Mutating a minibinder against bacterial TsaE

The starting design was a 72-residue minibinder that laid two helices against the bacterial tRNA threonylcarbamoyladenosine biosynthesis protein TsaE.

Target sequence: MTWSLVSKSVEETVSVGKKLGTLLQGGDFVALQGELGAGKTQLAKGIAEGLGVDPSIPVTSPTYTLLNVYSGRLPFYHFDLYRLHGGQDLLDLGFDEYFHGDGICLVEWAERLQEMLPDDYLLITMSHVGDDCRSLSFTSSGSRGEQLIRLLMDDDNEKMF

Starting design: MTERERILRRRRLAAVERLLGRLDRAVREGDDERAEDALVKLLFLIRQMLARGHDDEAAAAAVRRIEEILSQ

This is the structural model for those sequences.
């Protein structure tokens, strides 16, 4: 299942993330793709807000930290797997424990997981479409991902007015 | 300490040793990209060791080994 929207501002991107954060449940895996500057950290900030993470805690890119951990109503794990070059790296860093746990995983460069990518996930692809506008594409794998997309679609329709 | 925690700690310490080997090799070969990759992963593991509070000596030893490797 695939669904897309256009965000017209940083605030709208954060708002989409916030709605998603209110819908996420333990064990949910969200793959996040997009070039530098596509708004990935703004979406992550929104997700953290929707999970109830303390607003005084900055949400920053995990490019050099590899994993940023936040505490909301559920543990929120924000990964960047760019430097992951095979299954031994996953085990060396202990990332397998997070992916099989009860927290929420937001994972940049999730394609590095290959066969280790879970069967049930939501993929978000972000791209720059001019000025502050961003295209957000939501693609499901499995029934949970599909449910999340339907819930987001229902919320977006309610906001038409 | 539970048995699972002991296993995970052992895995982490072994990973540090493997990554130190990778860093040493990369520095000797002048492979800056591989050296950066190893160092970023080592710093992540060192932060995990310090956060858990039972591995401070091992974390300090890893930092000293990194300094020795980077000084060659």
């Amino acid at each position: 299942m695939t669904w897309s929207l256009v965000s017209k501002s940083v605030e709208e991107t954060v708002s989409v993330g916030k709605k998603l954060g209110t819908l996420l449940q333990g064990g949910d895996f969200v793959a996040l793709q997009g070039e530098l500057g596509a708004g990935k950290t703004q979406l992550a900030k929104g997700i953290a807000e929707g999970l109830g993470v303390d607003p005084s805690i900055p949400v920053t890119s995990p490019t050099y930290t590899l994993l940023n951990v936040y505490s909301g109503r559920l543990p929120f794990y924000h990964f960047d797997l760019y430097r992951l070059h095979g299954g031994q790296d996953l085990l060396d860093l202990g990332f397998d424990e997070y992916f099989h746990g009860d927290g929420i995983c937001l994972v940049e460069w999730a394609e590095r997981l290959q066969e280790m990518l879970p069967d049930d996930y939501l993929l978000i692809t972000m791209s720059h479409v001019g000025d502050d506008c961003r295209s957000l594409s939501f693609t499901s794998s499995g029934s949970r991902g599909e449910q999340l997309i339907r819930l987001l679609m229902d919320d977006d329709n309610e906001k038409m007015f | 300490m539970t048995e699972r925690e002991r296993i995970l700690r052992r895995r982490r310490l072994a990973a540090v040793e493997r990554l130190l080997g990778r860093l040493d090799r990369a520095v000797r070969e002048g492979d800056d990209e591989r050296a950066e990759d190893a160092l970023v992963k080592l710093l992540f593991l060192i932060r995990q060791m310090l956060a858990r509070g039972h591995d401070d000596e091992a974390a300090a030893a890893a930092v000293r080994r990194i300094e020795e490797i980077l000084s060659q």

The binder's first helix presented arginines to the target's acidic D89, D92, D96 and E97. Its second helix set V40, F44 and L45 against a hydrophobic patch formed by target Y64, L66, L67, L93 and F95, while binder E36, D37 and K41 gathered around target R83. All structures here were computed, so every effect on binding is a prediction and not a measurement.

Mutations always refer to the binder. Each mutant was built on, and compared with, the best design so far, and only improvements were carried forward.

1. R4E/R47E reversed two charges. R4 had formed a salt bridge with target E97, and R47 a hydrogen bond to the backbone of target T65. With these mutations, the binder was expected to bind about as tightly. Neither glutamate made a lasting contact, suggesting that both original links were dispensable.

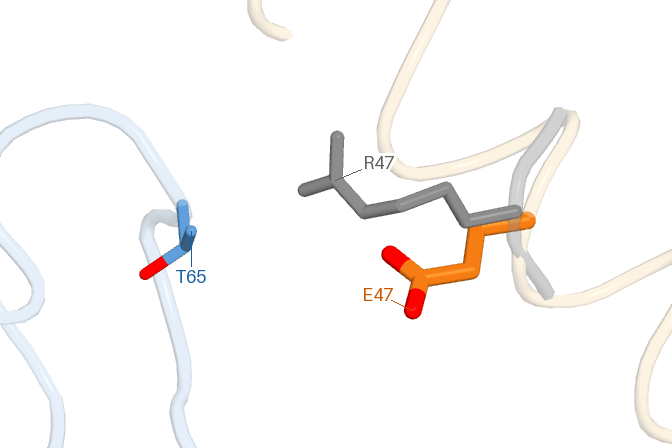
R47E beside target T65, with the old side chain gray, the new one orange and the target's residues blue. Dashes in these pictures mark polar contacts in a single prediction; only those that persist from model to model count as bonds in the text.

2. D37Y/F44L changed the second helix, where D37 had bonded to target R83 and H85, and F44 had rested on target L66, L67, L93 and F95. The prediction for this mutant was much worse binding. No reliable placement emerged; a lost salt bridge or thinner hydrophobic cover could have been responsible.

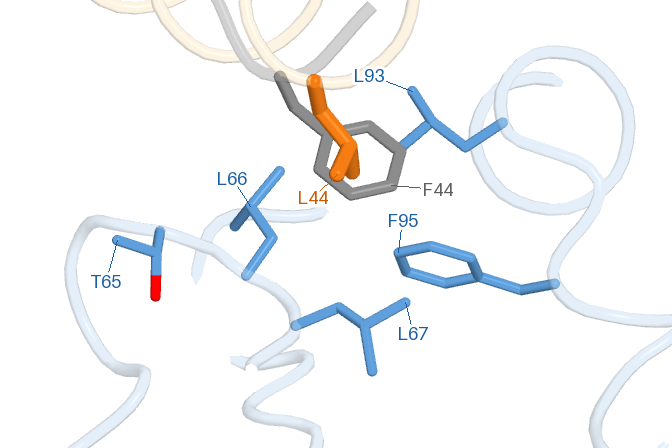
F44L among target T65, L66, L67, L93 and F95.

3. R11V/A15K changed the first helix. R11 had bonded to target D96 and the backbone of target L91, while A15 lay against target D92. In silico, the pair lowered affinity sharply. The binder's position became uncertain, perhaps because valine could not replace arginine's polar bonds, or because lysine fitted poorly in alanine's place.

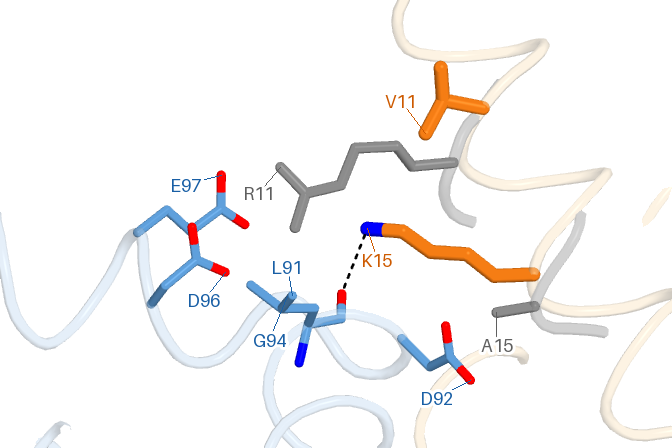
A15K and R11V near target L91, D92, G94, D96 and E97.

4. R4L/R11E/F44E/L45H replaced the arginines paired with target E97 and D96, and two residues covering the patch around target L93. Against the best design so far, predicted binding was far worse. No convincing complex formed. Glutamate would plausibly be repelled by target D96 and be costly to bury among leucines.

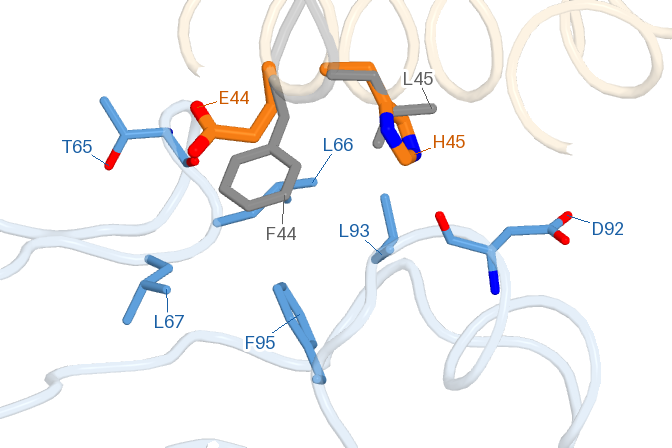
F44E and L45H, overlaid on the earlier design's pose, with target T65, L66, L67, D92, L93 and F95.

5. L19Y/F44Y introduced two tyrosines. L19 had made no consistent contact, whereas F44 sat on the hydrophobic patch. The model indicated a stronger interface, and both mutations were kept. Y19 hydrogen-bonded to target D89 and lay against target D89, D92 and L93, while Y44 still covered target L66, L93 and F95. The added reach of Y19 offered a likely explanation, though neither mutation was tested alone.

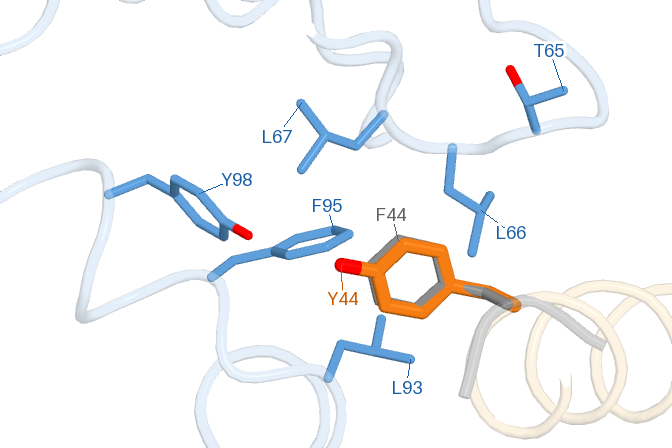
F44Y among target T65, L66, L67, L93, F95 and Y98.

6. E36Q/Y44H altered a salt-bridge partner of target R83 and the ring covering target L66, L93 and F95. With this pair, the binder was expected to bind much less tightly. Q36 hydrogen-bonded to target R83, and H44 stayed on the patch, bonding to the backbone of target L93. However, binder Y19, D37 and V40 each lost some packing. Hydrogen bonds apparently could not compensate for a lost charge and a smaller, more polar ring.

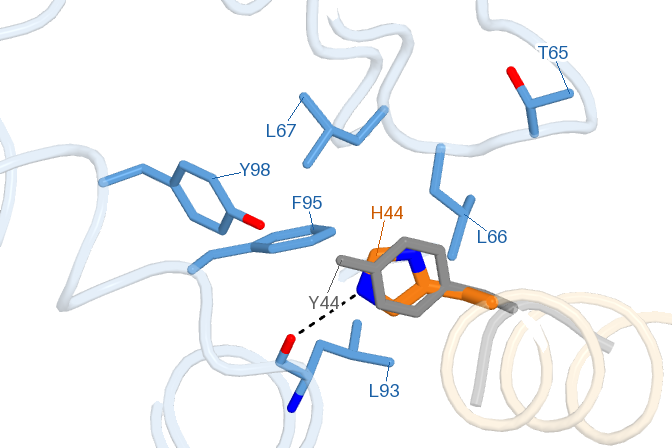
Y44H among target T65, L66, L67, L93, F95 and Y98.

7. R11L/A15H/Y19H/K41M changed three residues facing the target's acidic stretch, plus K41, which had touched target R83 and L93 and paired with target D89. This mutant's computed binding was far poorer. It could not be placed with confidence, possibly because two positive charges had been removed opposite an acidic surface.

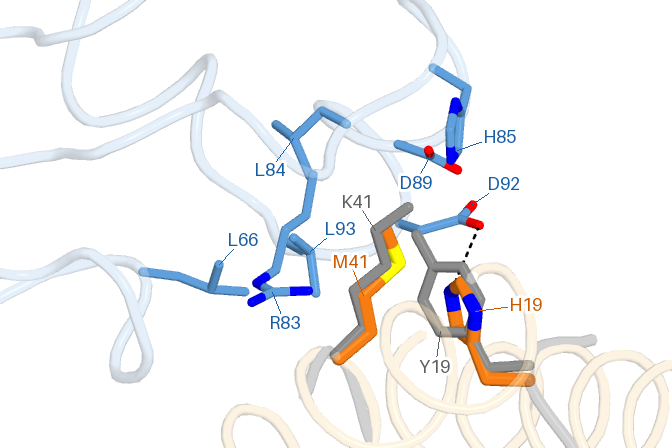
K41M and Y19H near target L66, R83, L84, H85, D89, D92 and L93.

8. A15K/L45W enlarged the residues touching target D92 and L93, respectively. In silico, affinity fell steeply. No dependable binding arrangement was found. Either side chain might have fitted poorly enough to hold the helices away from the target, even with lysine's favorable charge.

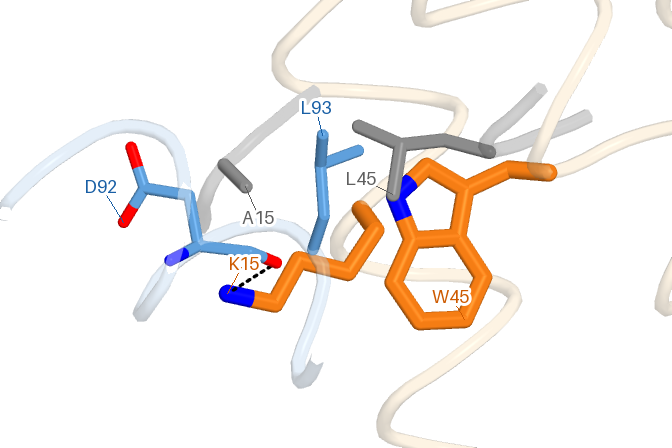
L45W and A15K beside target D92 and L93.

9. R4M/L8E/R11D/R18A replaced three arginines that had paired with target D92, D96 and E97, and a leucine resting on target E97. Relative to the best design so far, the prediction was much worse. The complex was poorly defined, probably because acidic side chains now faced an acidic surface.

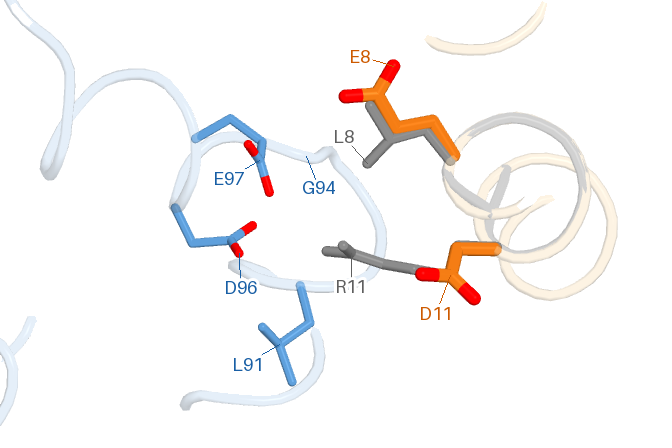
R11D and L8E, overlaid on the earlier design's pose, with target L91, G94, D96 and E97.

10. A15G/Y44K/L45V/R47K changed the alanine against target D92, two residues on the hydrophobic patch and the arginine bonded to target T65. Modelling pointed to a greatly weakened interface, with no trustworthy placement. Lysine on the patch was a plausible cause, and glycine and valine also tend to destabilize helices.

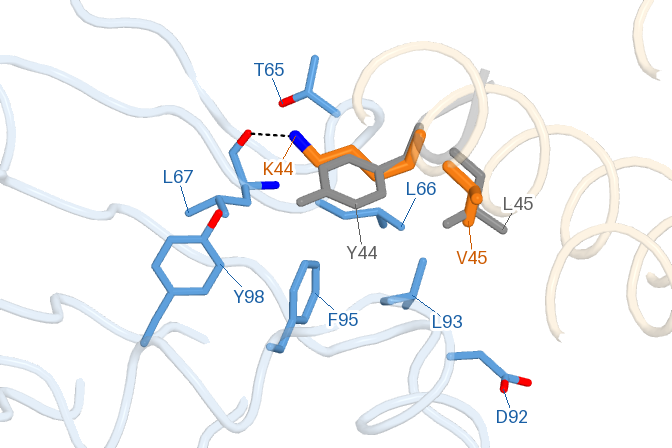
Y44K and L45V near target T65, L66, L67, D92, L93, F95 and Y98.

11. R18Y/D37N/K41Y/R47A replaced the salt-bridge partners of target D92, R83 and D89, along with the hydrogen-bond donor to target T65. With these mutations, far looser binding was expected. The new contacts could not be established, but giving up several charge pairs together may have cost too much.

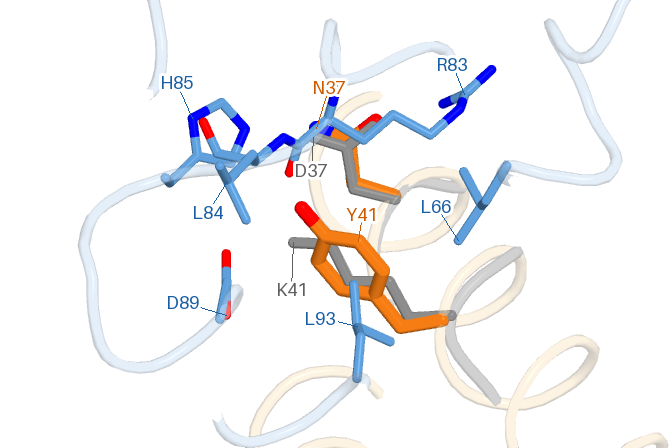
K41Y and D37N, overlaid on the earlier design's pose, with target L66, R83, L84, H85, D89 and L93.

12. R18Q/L45A shortened the arginine paired with target D92 and the leucine touching target L93. Here the forecast was much weaker binding. Q18 only grazed target D89 and D92, A45 made no stable contact, and binder Y19 lost its packing against those same aspartates. Both the missing salt bridge and the reduced hydrophobic contact may have contributed.

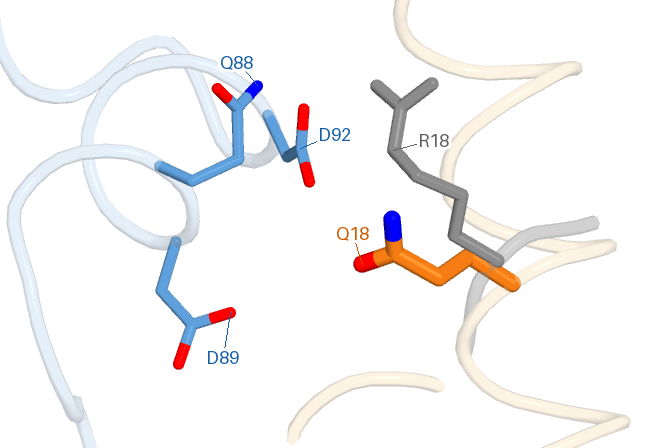
R18Q near target Q88, D89 and D92.

13. E36A/L45M changed the glutamate paired with target R83 and, again, the leucine on target L93. In silico, affinity dropped substantially. A36 scarcely reached target R83, while M45 still touched target L93. Binder R47 gained packing against target T65, and binder Y19 lost packing against target D89. As in mutant 6, the lost charge at position 36 was a reasonable but unproven suspect.

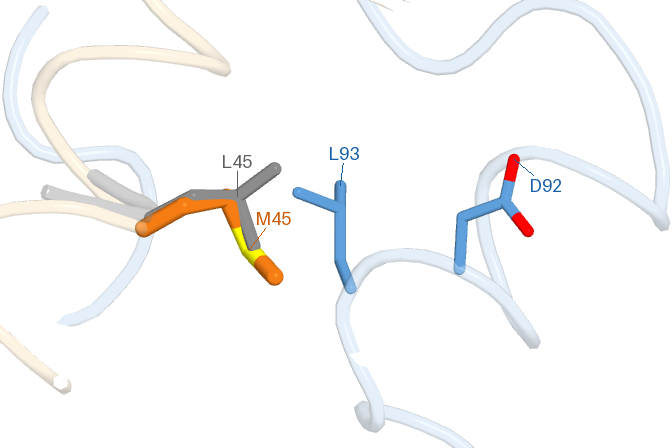
L45M beside target D92 and L93.

14. Y19F/D37N removed the hydroxyl bonded to target D89 and neutralized the aspartate contacting target R83 and H85. Compared with the best design so far, predicted binding was about equal, so neither mutation was kept. F19 preserved the ring's packing and N37 hydrogen-bonded to target R83, though binder E36 lost its packing there. This suggested that the ring at position 19 mattered more than its hydroxyl.

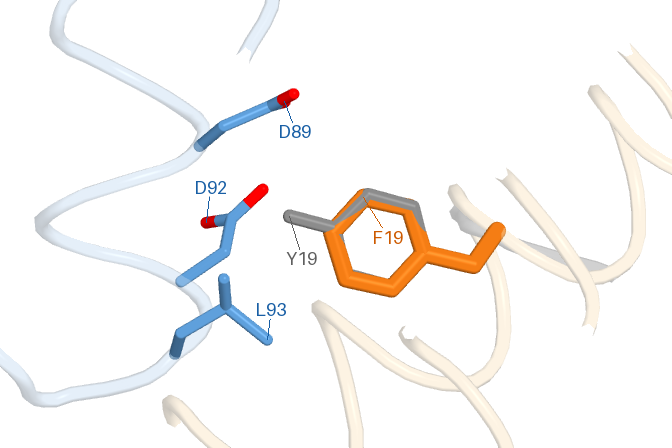
Y19F against target D89, D92 and L93.

15. L8Y/V40I/K41F/Q48E spanned both helices. L8 had touched target E97, V40 target Y64, L66 and R83, and K41 target R83, D89 and L93; Q48 had no regular partner. The modelled interface grew stronger, and all four were carried forward. Y8 added a hydrogen bond to target D96, I40 retained valine's contacts, and F41 nestled among target L66, R83, L84, D89 and L93. Binder E48 and R52 bonded to target Y98, with R52 also pairing with target E97. Together, these gains apparently outweighed the loss of lysine's polar bonds and of some packing by binder Y19, E36 and D37.

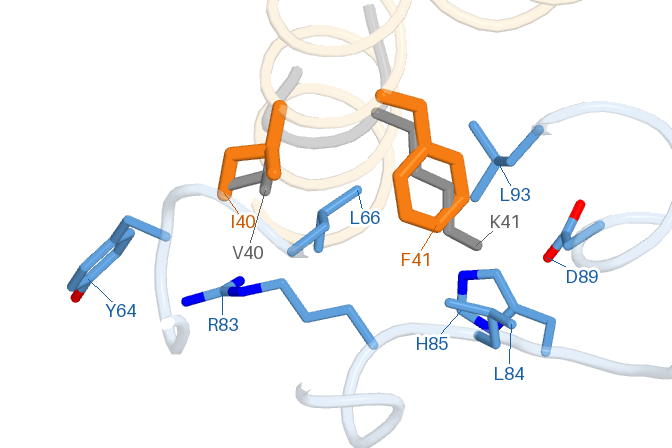
K41F and V40I among target Y64, L66, R83, L84, H85, D89 and L93.

16. A15R/R52F replaced the alanine against target D92 and the arginine linking target E97 and Y98. With this pair, the binder was expected to hold on much less tightly. It found no well-defined position, perhaps through a poor fit at position 15, lost polar bonds at 52, or both.

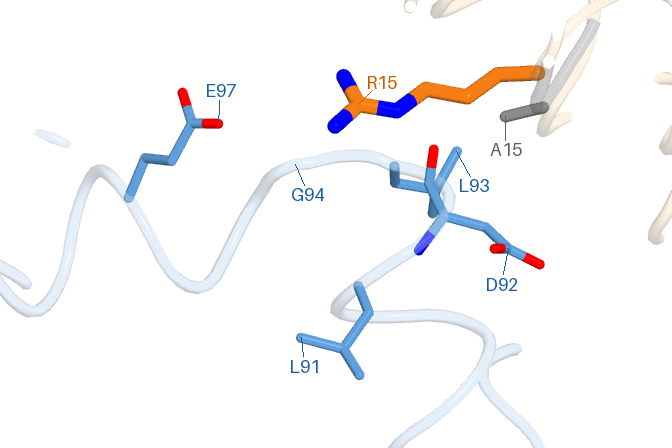
A15R near target L91, D92, L93, G94 and E97.

17. R11L/A15I/R18L/Y44N changed three residues contacting target L91, D92 and D96, plus the tyrosine on the hydrophobic patch. The computed verdict was far worse binding. No credible pose resulted, plausibly because the chemistry was inverted: greasy side chains faced acids, and a small polar one faced leucines.

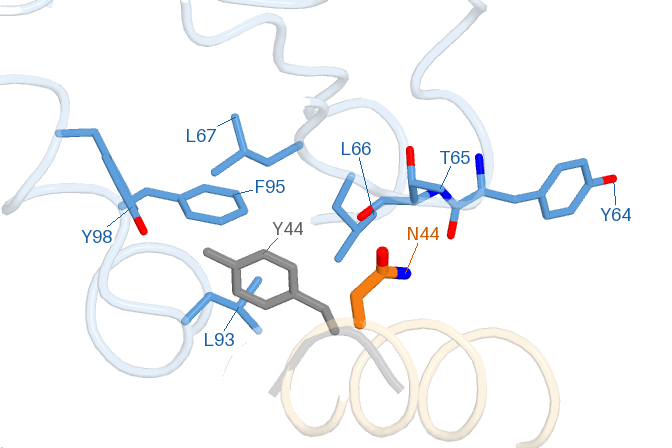
Y44N, overlaid on the earlier design's pose, with target Y64, T65, L66, L67, L93, F95 and Y98.

18. A15N/R52N put asparagine in place of the alanine touching target D92 and the arginine bonded to target E97 and Y98. In silico, affinity declined markedly. N15 hydrogen-bonded to the backbone of target D92, but N52 had no steady partner. Binder R11 lost its bonds to target L91 and D96, and binder E48 its bond to target Y98, so the disruption seemed to spread to neighboring residues.

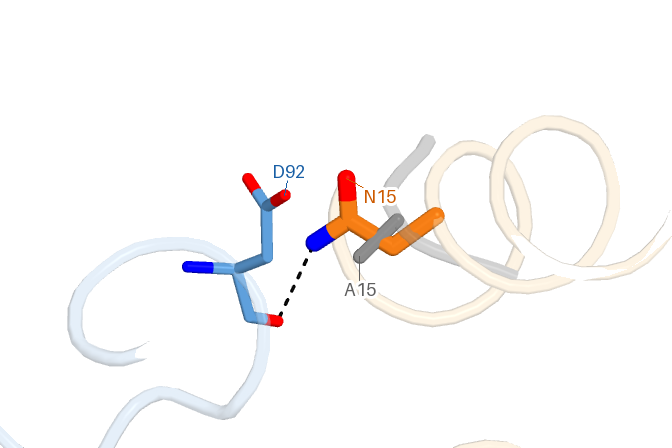
A15N beside target D92.

19. R34E/R47F replaced two arginines. R34 had made no persistent contact, and R47 had bonded to the backbone of target T65 and L67. Against the best design so far, predicted binding improved, and both mutations were kept. E34 just brushed target H85, F47 had no stable contact, and binder R22 gained a hydrogen bond to target H85. These contacts did not clearly explain the improvement.

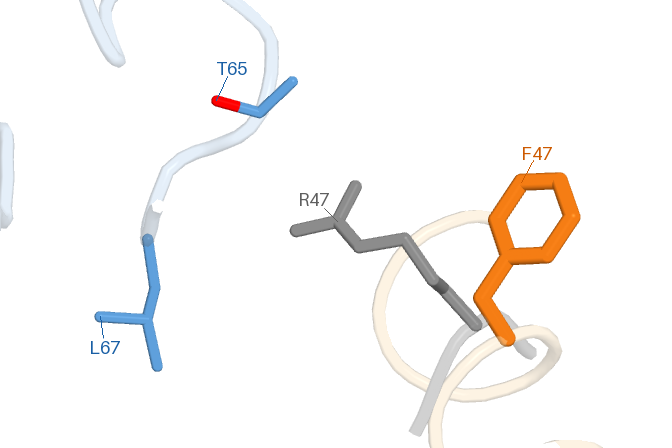
R47F near target T65 and L67.

The best design overall was mutant 19, which carried L8Y/L19Y/R34E/V40I/K41F/F44Y/R47F/Q48E and was predicted to bind far better than the starting design.

Final design: MTERERIYRRRRLAAVERYLGRLDRAVREGDDEEAEDALIFLLYLIFEMLARGHDDEAAAAAVRRIEEILSQ

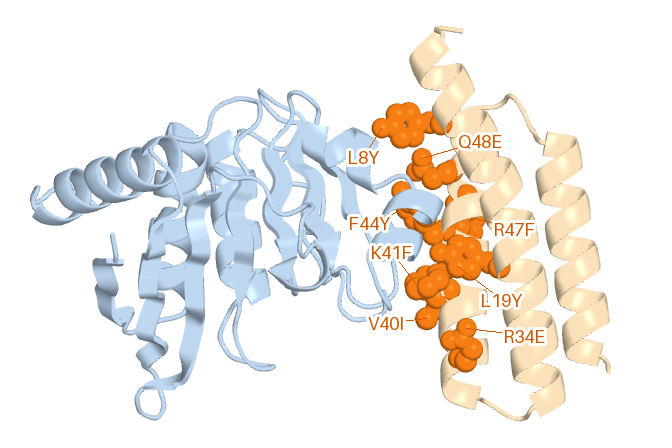
The whole final complex, with the target pale blue, the binder pale orange and the side chains that differ from the start as orange spheres.

Over this target's hydrophobic patch, the predictions favored aromatic rings at binder positions 41 and 44, flanked by I40 and L45. Along its acidic stretch, they favored binder R11, R18, R22 and R52, paired with target D96, D92, D89 and E97, respectively. Binder Y8 and a ring at position 19, either tyrosine or phenylalanine, added packing there, while A15 sat against target D92. Acidic side chains suited other partners: binder E36 and D37 met target R83, though asparagine was tolerated at 37, and binder E48 met target Y98. Arginines at binder positions 4 and 47 appeared optional.

The predictions disfavored stripping positive charge from binder positions 11, 18 or 52, neutralizing E36, placing smaller or charged residues at 44, and replacing A15 or L45 with any of the residues tried. Because every mutant combined several mutations, these preferences are inferences from recurring patterns.